An arginine on one of the target's helices stands out at this site, offering a binder a positive charge, a long aliphatic stem and an accessible backbone. The target is a LysR family transcriptional regulator from Burkholderiales, possibly just one domain of it, and the binder is a nanobody. All structures and binding outcomes here are computed, not measured.

Target sequence: MTTAPIPWHSRRYQRHGMLPQLVAFEAVVRLGSVTRAADALYMAQPTVSGHLRKLAEALGVRLFVMRGKHLVPTDAALALLTAANEVFDALDRCEQVLATLRGGTRADARLACRPDAIGAAGAA

Starting nanobody: EVQLQASGGGFVQPGGSLRLSCAASGYTLSLIDMGWFRQAPGKEREFVSAITASPSGRTYYADSVKGRFTISRDNSKNTVYLQMNSLRAEDTATYYCAPWNRRYYDDSETSYYYWGQGTQVTVSS

Here is the predicted structure of the unmutated complex.
């Protein structure tokens, strides 16, 4: 059944480049540091911070809090991470197919041979 | 301050069993992909097992523990468990629970320091 999307959902996605923001967000959660995430993504640190701010504003949640000297993800951030990883997994699967269609025959080691340690999960 | 706490470790003979628990305060574990990791002295951290957020709750295991370990979640207690059966000396390690990033499950650069101290499992005769 096709229904009109809730207007607030549509405006949120249209107003913001959400995918780059999710990339920065995932790196900050994974690496525990804006500085380390910036280095890993080849971005300036203020650019990463800007992505986090815009993402939090677009979603209407706080993603991180300071606990002492540590940047700690919130409950909302950890739930968002789960969703972000599903999005990235879908894009990676699609990229593997697109690589094959471009005439590339090399299997993408990041996807096709992943994860020998948890092989059943990789079959999906 | 630590929001996740692994517990339930101890000394056990080979072939024995232990159940580890990962409890949270301030986090709703049913919304989070969660993993168990371990690190033996002088070795790199390694992935042990994971369970995805509810409702899917898919489970994943490293080959070295498949068939012997079972991960589960009790949402009413906001707790994730690792049931370890048929324990072997090579299972001796400090075990940690943390949010799991499926795309980087074996990434040694993943920071675990905000996830708390682990629980020691020692398997010896």
């Amino acid at each position: 059944m096709t229904t009109a999307p809730i207007p607030w959902h549509s405006r949120r996605y249209q107003r913001h480049g959400m995918l780059p923001q999710l990339v920065a967000f995932e790196a900050v959660v994974r690496l525990g540091s804006v500085t380390r995430a910036a280095d890993a993504l080849y971005m300036a640190q203020p650019t990463v911070s800007g992505h986090l701010r815009k993402l939090a504003e677009a979603l209407g949640v706080r993603l991180f809090v300071m606990r002492g000297k540590h940047l700690v993800p919130t409950d909302a951030a950890l739930a968002l991470l789960t969703a972000a990883n599903e999005v990235f997994d879908a894009l990676d699967r699609c990229e593997q197919v697109l690589a094959t269609l471009r005439g590339g025959t090399r299997a993408d080691a990041r996807l096709a041979c992943r994860p020998d340690a948890i092989g059943a999960a990789g079959a999906a | 301050e630590v929001q996740l706490q692994a517990s339930g470790g101890g000394f056990v003979q080979p072939g024995g069993s232990l159940r580890l628990s990962c409890a949270a305060s301030g986090y709703t574990l049913s919304l989070i992909d969660m993993g168990w990791f371990r690190q033996a002295p002088g070795k790199e951290r390694e992935f042990v097992s994971a369970i995805t957020a509810s409702p899917s709750g898919r489970t994943y295991y490293a080959d070295s523990v498949k068939g012997r370990f079972t991960i589960s979640r009790d949402n009413s207690k906001n707790t994730v468990y690792l049931q370890m059966n048929s324990l072997r000396a090579e299972d001796t390690a400090t075990y940690y629970c943390a949010p799991w990033n499926r795309r980087y499950y074996d990434d040694s650069e993943t920071s675990y320091y905000y996830w708390g101290q682990g629980t020691q499992v020692t398997v010896s005769s």

Numbering runs sequentially along each chain, with no antibody scheme, and all substitutions are in the binder. The arginine is target Arg30, which the starting CDR3 loop meets through Tyr104, Asp107 and Ser111. Binder Arg102 and Arg103 reach an acidic patch formed by target Asp89 and Asp92, while CDR1 gathers around target Leu78. This design begins as the current lead.

In trial 1, if I32Y, Y113F and Y114R are applied, binding is predicted to go down. In the current lead, Ile32 rests on target Leu78, Tyr113 lies against target His70, and Tyr114 touches target Pro73 while hydrogen bonding to the target's Val29 backbone. The variant cannot be placed reliably, so no single substitution can be blamed.

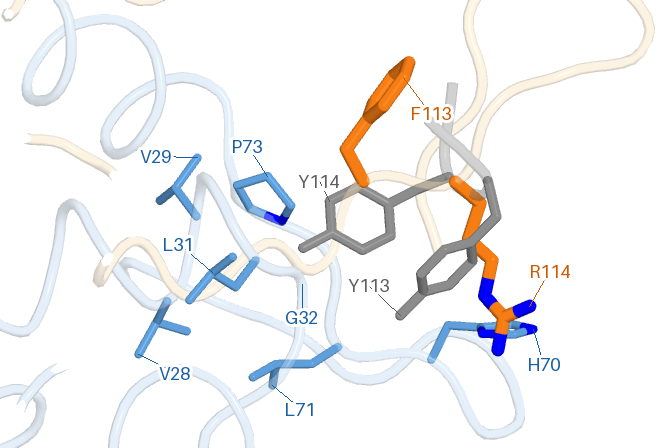
Y113F and Y114R on the earlier pose near target Val29, His70 and Pro73, with old side chains gray, new ones orange and target residues blue. In every panel, a dashed line is a polar contact in that particular model; the description keeps to bonds found in a majority of the models.

For trial 2, modeling suggests that with I32S the binder loses affinity. No dependable pose emerges, but serine is probably too small and polar to replace isoleucine against target Leu78.

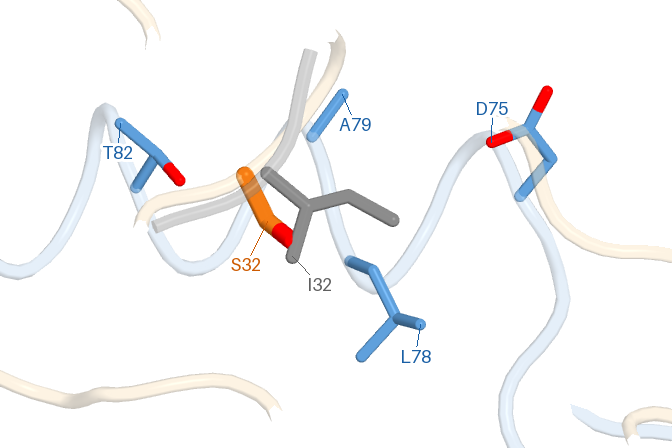
I32S on the earlier pose, near target Leu78, Ala79 and Thr82.

The predicted verdict on trial 3, S111D with Y113D, is worsened binding. Ser111 normally pairs its backbone with that of target Arg30, and Tyr113 covers target His70. The variant's position is uncertain, though losing the ring or crowding more acids into an already acidic stretch could be costly.

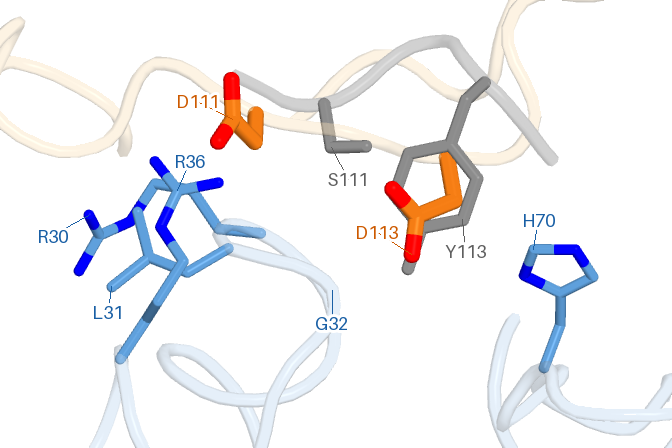
S111D and Y113D on the earlier pose, near target Arg30, Arg36 and His70.

After Y27L and Y104K in trial 4, the computed affinity is lower. Tyr27 hydrogen bonds to the backbone of target Pro73 and leans on target Thr74 and Leu78, while Tyr104 lies against target Glu26 and Arg30. Leucine cannot make that bond, and lysine may be repelled by the arginine, but without a trustworthy pose both ideas remain guesses.

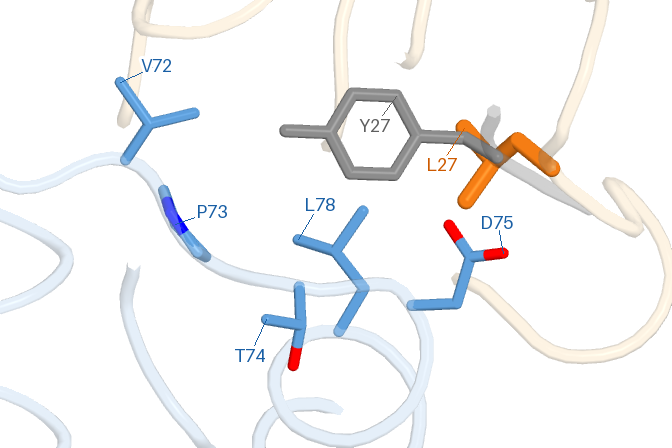
Y27L near target Pro73, Thr74 and Leu78.

Applied together in trial 5, Y27L and I32W are predicted to be detrimental. Both original residues touch target Leu78, and the variant has no well-defined placement. Tryptophan may be too bulky for the space that isoleucine occupies.

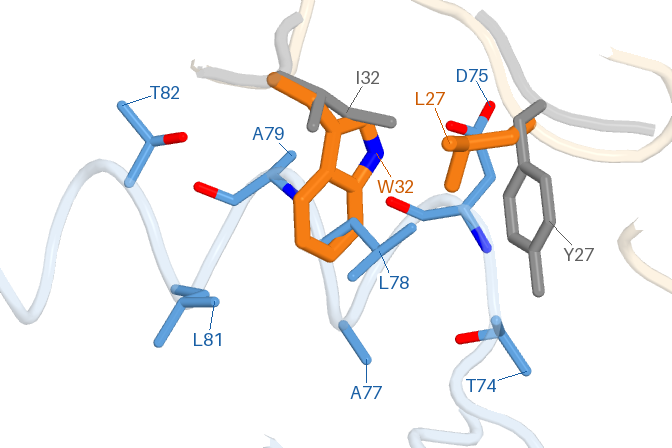
Y27L and I32W on the earlier pose, near target Asp75, Leu78 and Leu81.

If trial 6's L31T, D33Y and N101R are introduced, binding is expected to fall. Binder Leu31 only grazes the target, Asp33 sits against target Thr82, and Asn101 hydrogen bonds to target Glu26 and Asn85. The larger tyrosine and arginine may not fit, though the model is too uncertain to show it. The starting design remains the current lead.

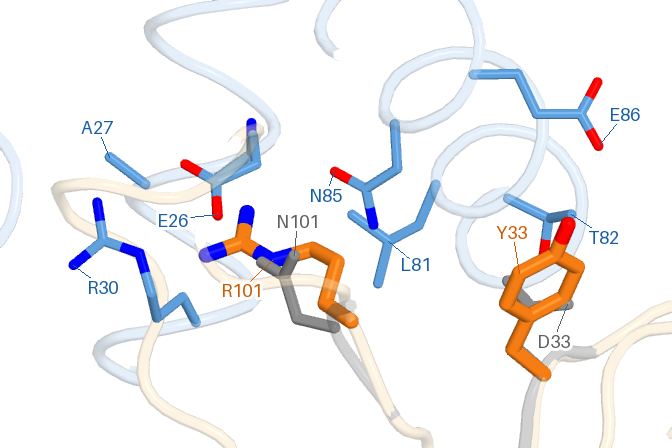
D33Y and N101R on the earlier pose, near target Glu26, Thr82 and Asn85.

In trial 7, modeling suggests that upon T52L, N101F and Y113Q the binder gains affinity. Phe101 gives up the asparagine's hydrogen bonds to lie against target Val29 and Arg30, whose nonpolar parts plausibly suit a ring. Gln113 keeps the contact with target His70 and adds a hydrogen bond to the backbone of target Leu71. Position 52 has no consistent contact before or after.

The pose also shifts. Binder Leu31, Ala53 and Ser111 now meet target Asp75, Thr82 and Leu31 respectively, and binder Tyr27 loses its hydrogen bond. Credit cannot be divided, and all three substitutions enter the current lead.

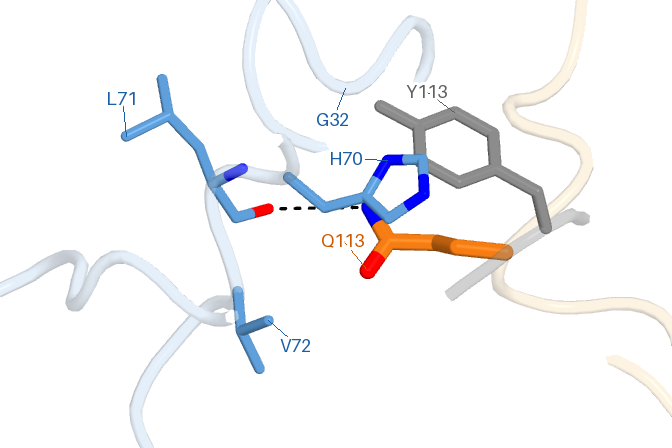
Y113Q near target His70, Leu71 and Val72.

The computed verdict on trial 8, R103P with S111E, is greatly worsened binding, with no credible pose. Arg103 lies against target Phe88 and forms a salt bridge with target Asp92. Proline removes that charge and may distort the loop, while glutamate may fit poorly where Ser111 meets target Arg30 and Leu31.

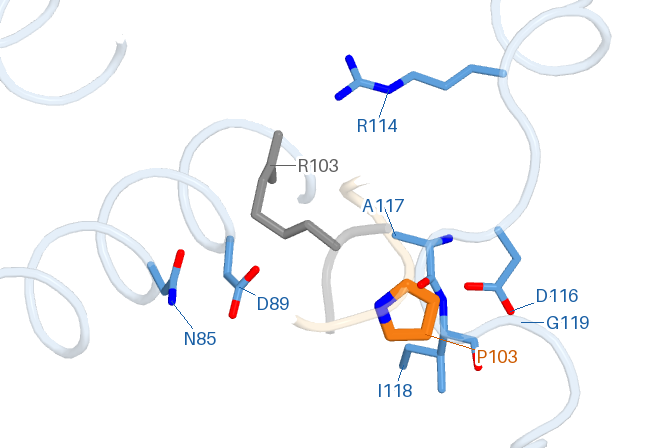
R103P on the earlier pose, near target Asn85 and Asp89.

After L31P alone in trial 9, predicted affinity is far lower. Binder Leu31 now rests on target Asp75 and Leu78, and its backbone hydrogen bonds to target Thr82. The variant cannot be positioned with confidence, but proline's rigid backbone probably disrupts this part of CDR1.

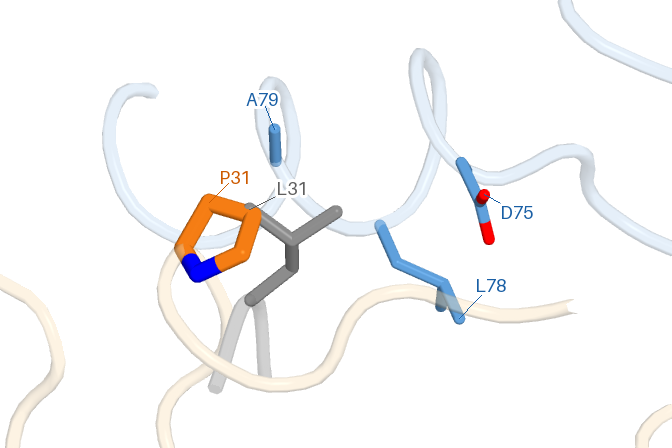
L31P near target Asp75, Leu78 and Ala79.

Applied in trial 10, F101D, T110G and Q113V are predicted to be severely detrimental. Aspartate puts a charge where Phe101 covers target Val29 and Arg30, and valine lacks the amide with which Gln113 can bond to target Leu71. Thr110 merely brushes target Arg30, although glycine could loosen the loop. No reliable structure separates these possibilities.

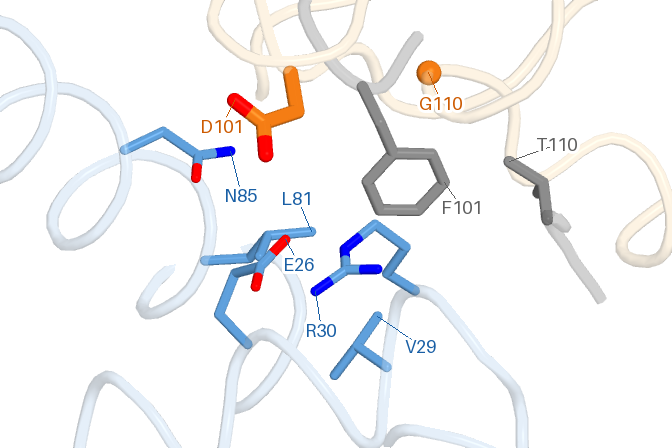
F101D and T110G near target Glu26, Val29 and Arg30.

In trial 11, if Y104H and Y105F are applied, binding is predicted to go up. Tyr104 by now only skims target Ala117, whereas His104 lies against target Arg30 and hydrogen bonds to both it and target Glu26. Position 105 holds no lasting contact either way. Elsewhere, binder Ile32 reaches target Leu81, and Arg103 gains a salt bridge to target Asp89. The contacts point toward the histidine without isolating it, and both substitutions are kept.

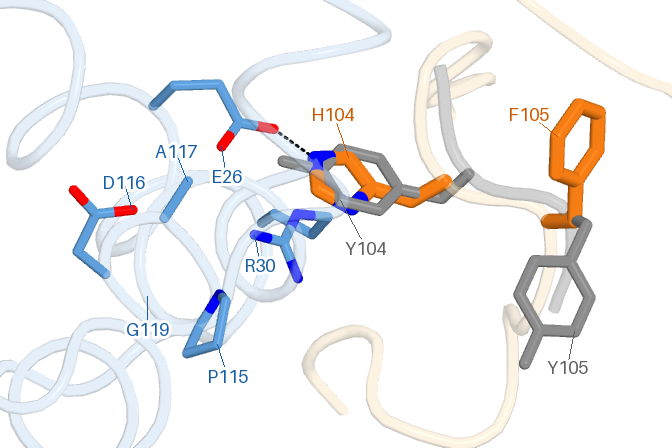
Y104H and Y105F near target Glu26, Arg30 and Ala117.

For trial 12, modeling suggests that with Y27L and T110I the binder gains affinity. Leu27 retains only target Leu78 from the tyrosine's contacts with Val72, Pro73 and Leu78, while Ile110 settles against target Arg30, which threonine hardly reaches. As the pose moves, binder Val2 meets target Val72, and binder Arg103 and the Ser108 backbone hydrogen bond to target Asn85 and Arg36 respectively. Some contacts go, including the bond from His104 to target Glu26.

Both substitutions join the current lead. Y27L also appears in two earlier losses, a reminder that a combination's result need not apply to each member.

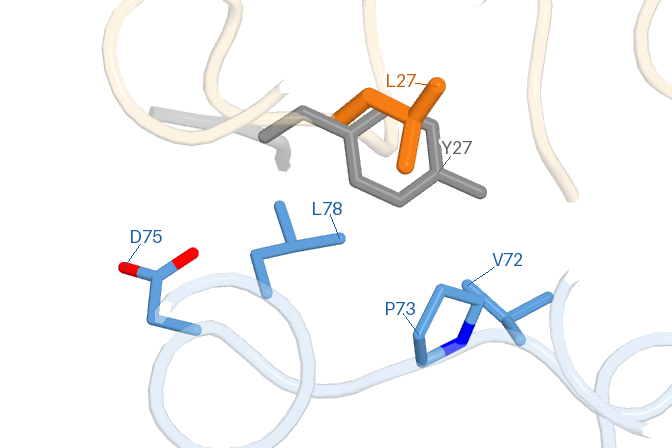
Y27L near target Val72, Pro73 and Leu78.

The predicted verdict on trial 13, S108G with S111I, is worsened binding. Gly108 loses the backbone bond to target Arg36. Ile111 still touches target Arg30 but no longer pairs with its backbone, and hydrogen bonds from binder Glu109 and Arg103 also disappear. Side chains can affect backbone bonds, presumably by changing the loop's shape.

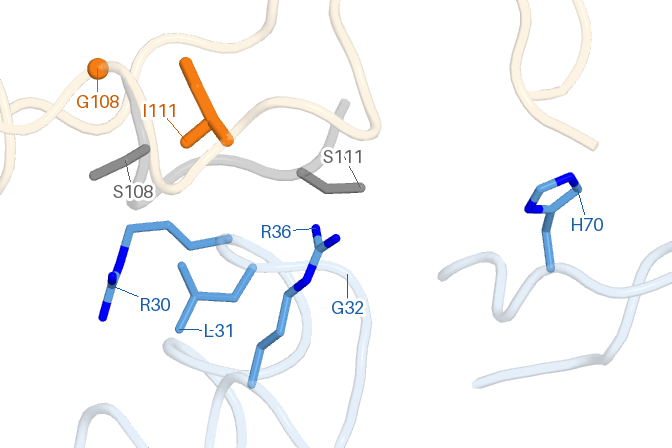
S108G and S111I near target Arg30, Leu31 and Arg36.

After L27G and Y112N in trial 14, the modeled affinity is lower. Gly27 gives up target Leu78, and Asn112 loses the tyrosine's faint contact with target Arg36. The binder shifts, gaining contacts that include a salt bridge from its Glu1 to target Arg67, but its Leu31 and Ile32 part from target Leu78 and Leu81 respectively. Weaker nonpolar contact across CDR1 is a plausible cause.

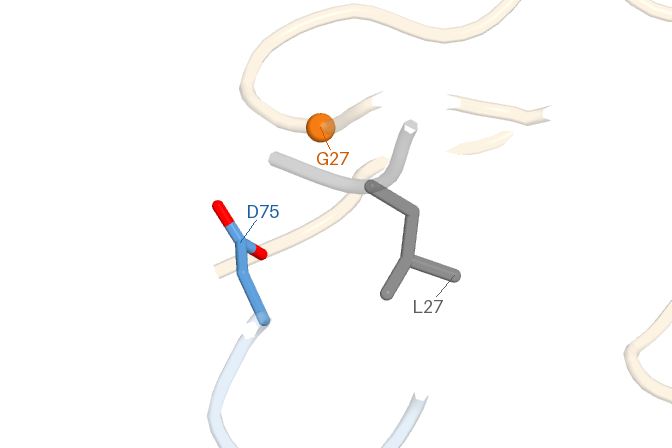
L27G near target Asp75, with the old binder laid onto the new pose.

Applied alone in trial 15, H104Y is predicted to be detrimental. The restored tyrosine still lies against target Arg30 but lacks histidine's hydrogen bond to it. This isolates position 104 and suggests that the bond adds something ring contact alone does not.

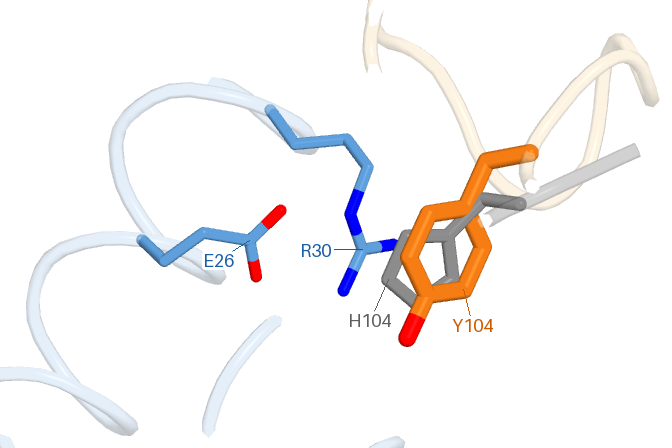
H104Y near target Glu26 and Arg30.

If Y112E is applied, as in trial 16, binding is expected to rise. Where tyrosine scarcely reaches target Arg36, glutamate forms a salt bridge with it and also rests against target His70. The pose adjusts and binder Tyr114 loses its packing against target Val29, but the charge pairing appears to outweigh this. The variant becomes the current lead.

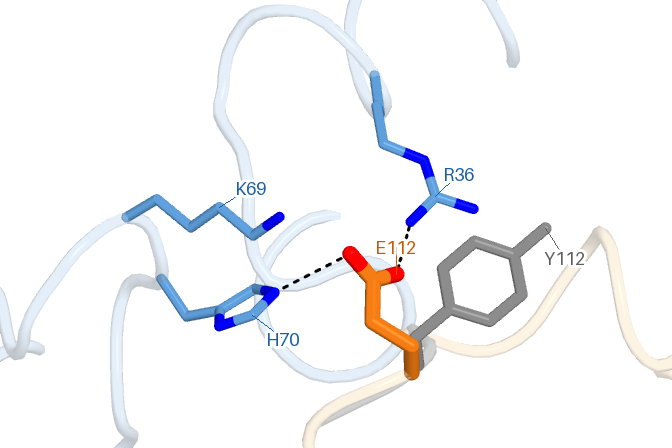
Y112E near target Arg36, Lys69 and His70.

In trial 17, modeling suggests that upon W100D and R103Y the binder loses a great deal of affinity. Tyrosine cannot reproduce the salt bridge from Arg103 to target Asp92. Trp100 has no persistent target contact, though it might support the loop. With no convincing pose, either substitution could be responsible.

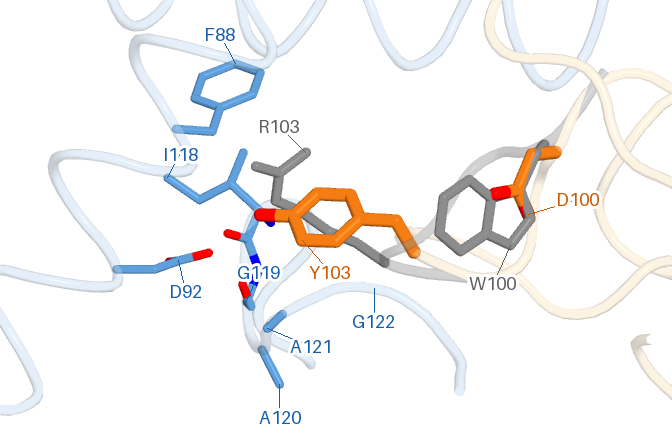
W100D and R103Y on the earlier pose, near target Phe88, Asp92 and Ile118.

The best design overall is that of trial 16, predicted to bind far better than the start. It carries Y27L, T52L, N101F, Y104H, Y105F, T110I, Y112E and Y113Q.

Final sequence: EVQLQASGGGFVQPGGSLRLSCAASGLTLSLIDMGWFRQAPGKEREFVSAILASPSGRTYYADSVKGRFTISRDNSKNTVYLQMNSLRAEDTATYYCAPWFRRHFDDSEISEQYWGQGTQVTVSS

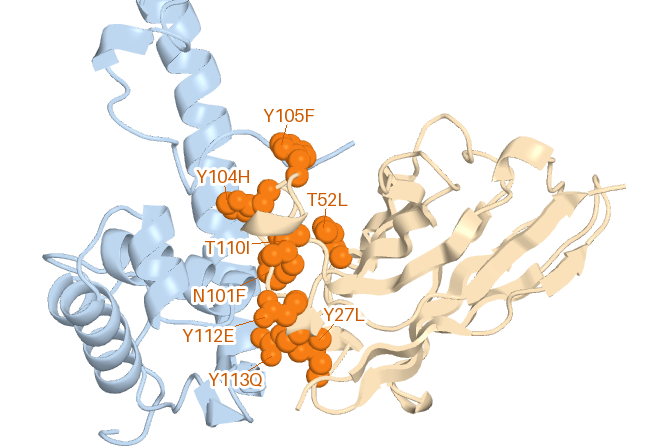
The final complex, with the target pale blue, the binder pale orange and side chains that differ from the start as orange spheres.

The predictions favor a binder that surrounds target Arg30, with nonpolar side chains at 101 and 110, a hydrogen-bonding histidine at 104, and backbone bonds from Glu109 and Ser111. They also favor matched charges: glutamate at 112 for target Arg36, and arginines at 102 and 103 for target Asp89 and Asp92. Binder Gln113 and Tyr114 supply hydrogen bonds to the target's backbone, while medium-sized aliphatic residues at 27, 31 and 32 cover target Leu78.

Single substitutions support the choices at binder positions 31, 32, 104 and 112, and the rest are inferred from contacts and combined changes. The predictions disfavor proline at 31, serine at 32, and tyrosine at 104 or 112. More tentatively, they argue against bulky rings at 32, glycine at 27 or 108, a charge at 101, anything larger than serine at 111, and giving up Arg103.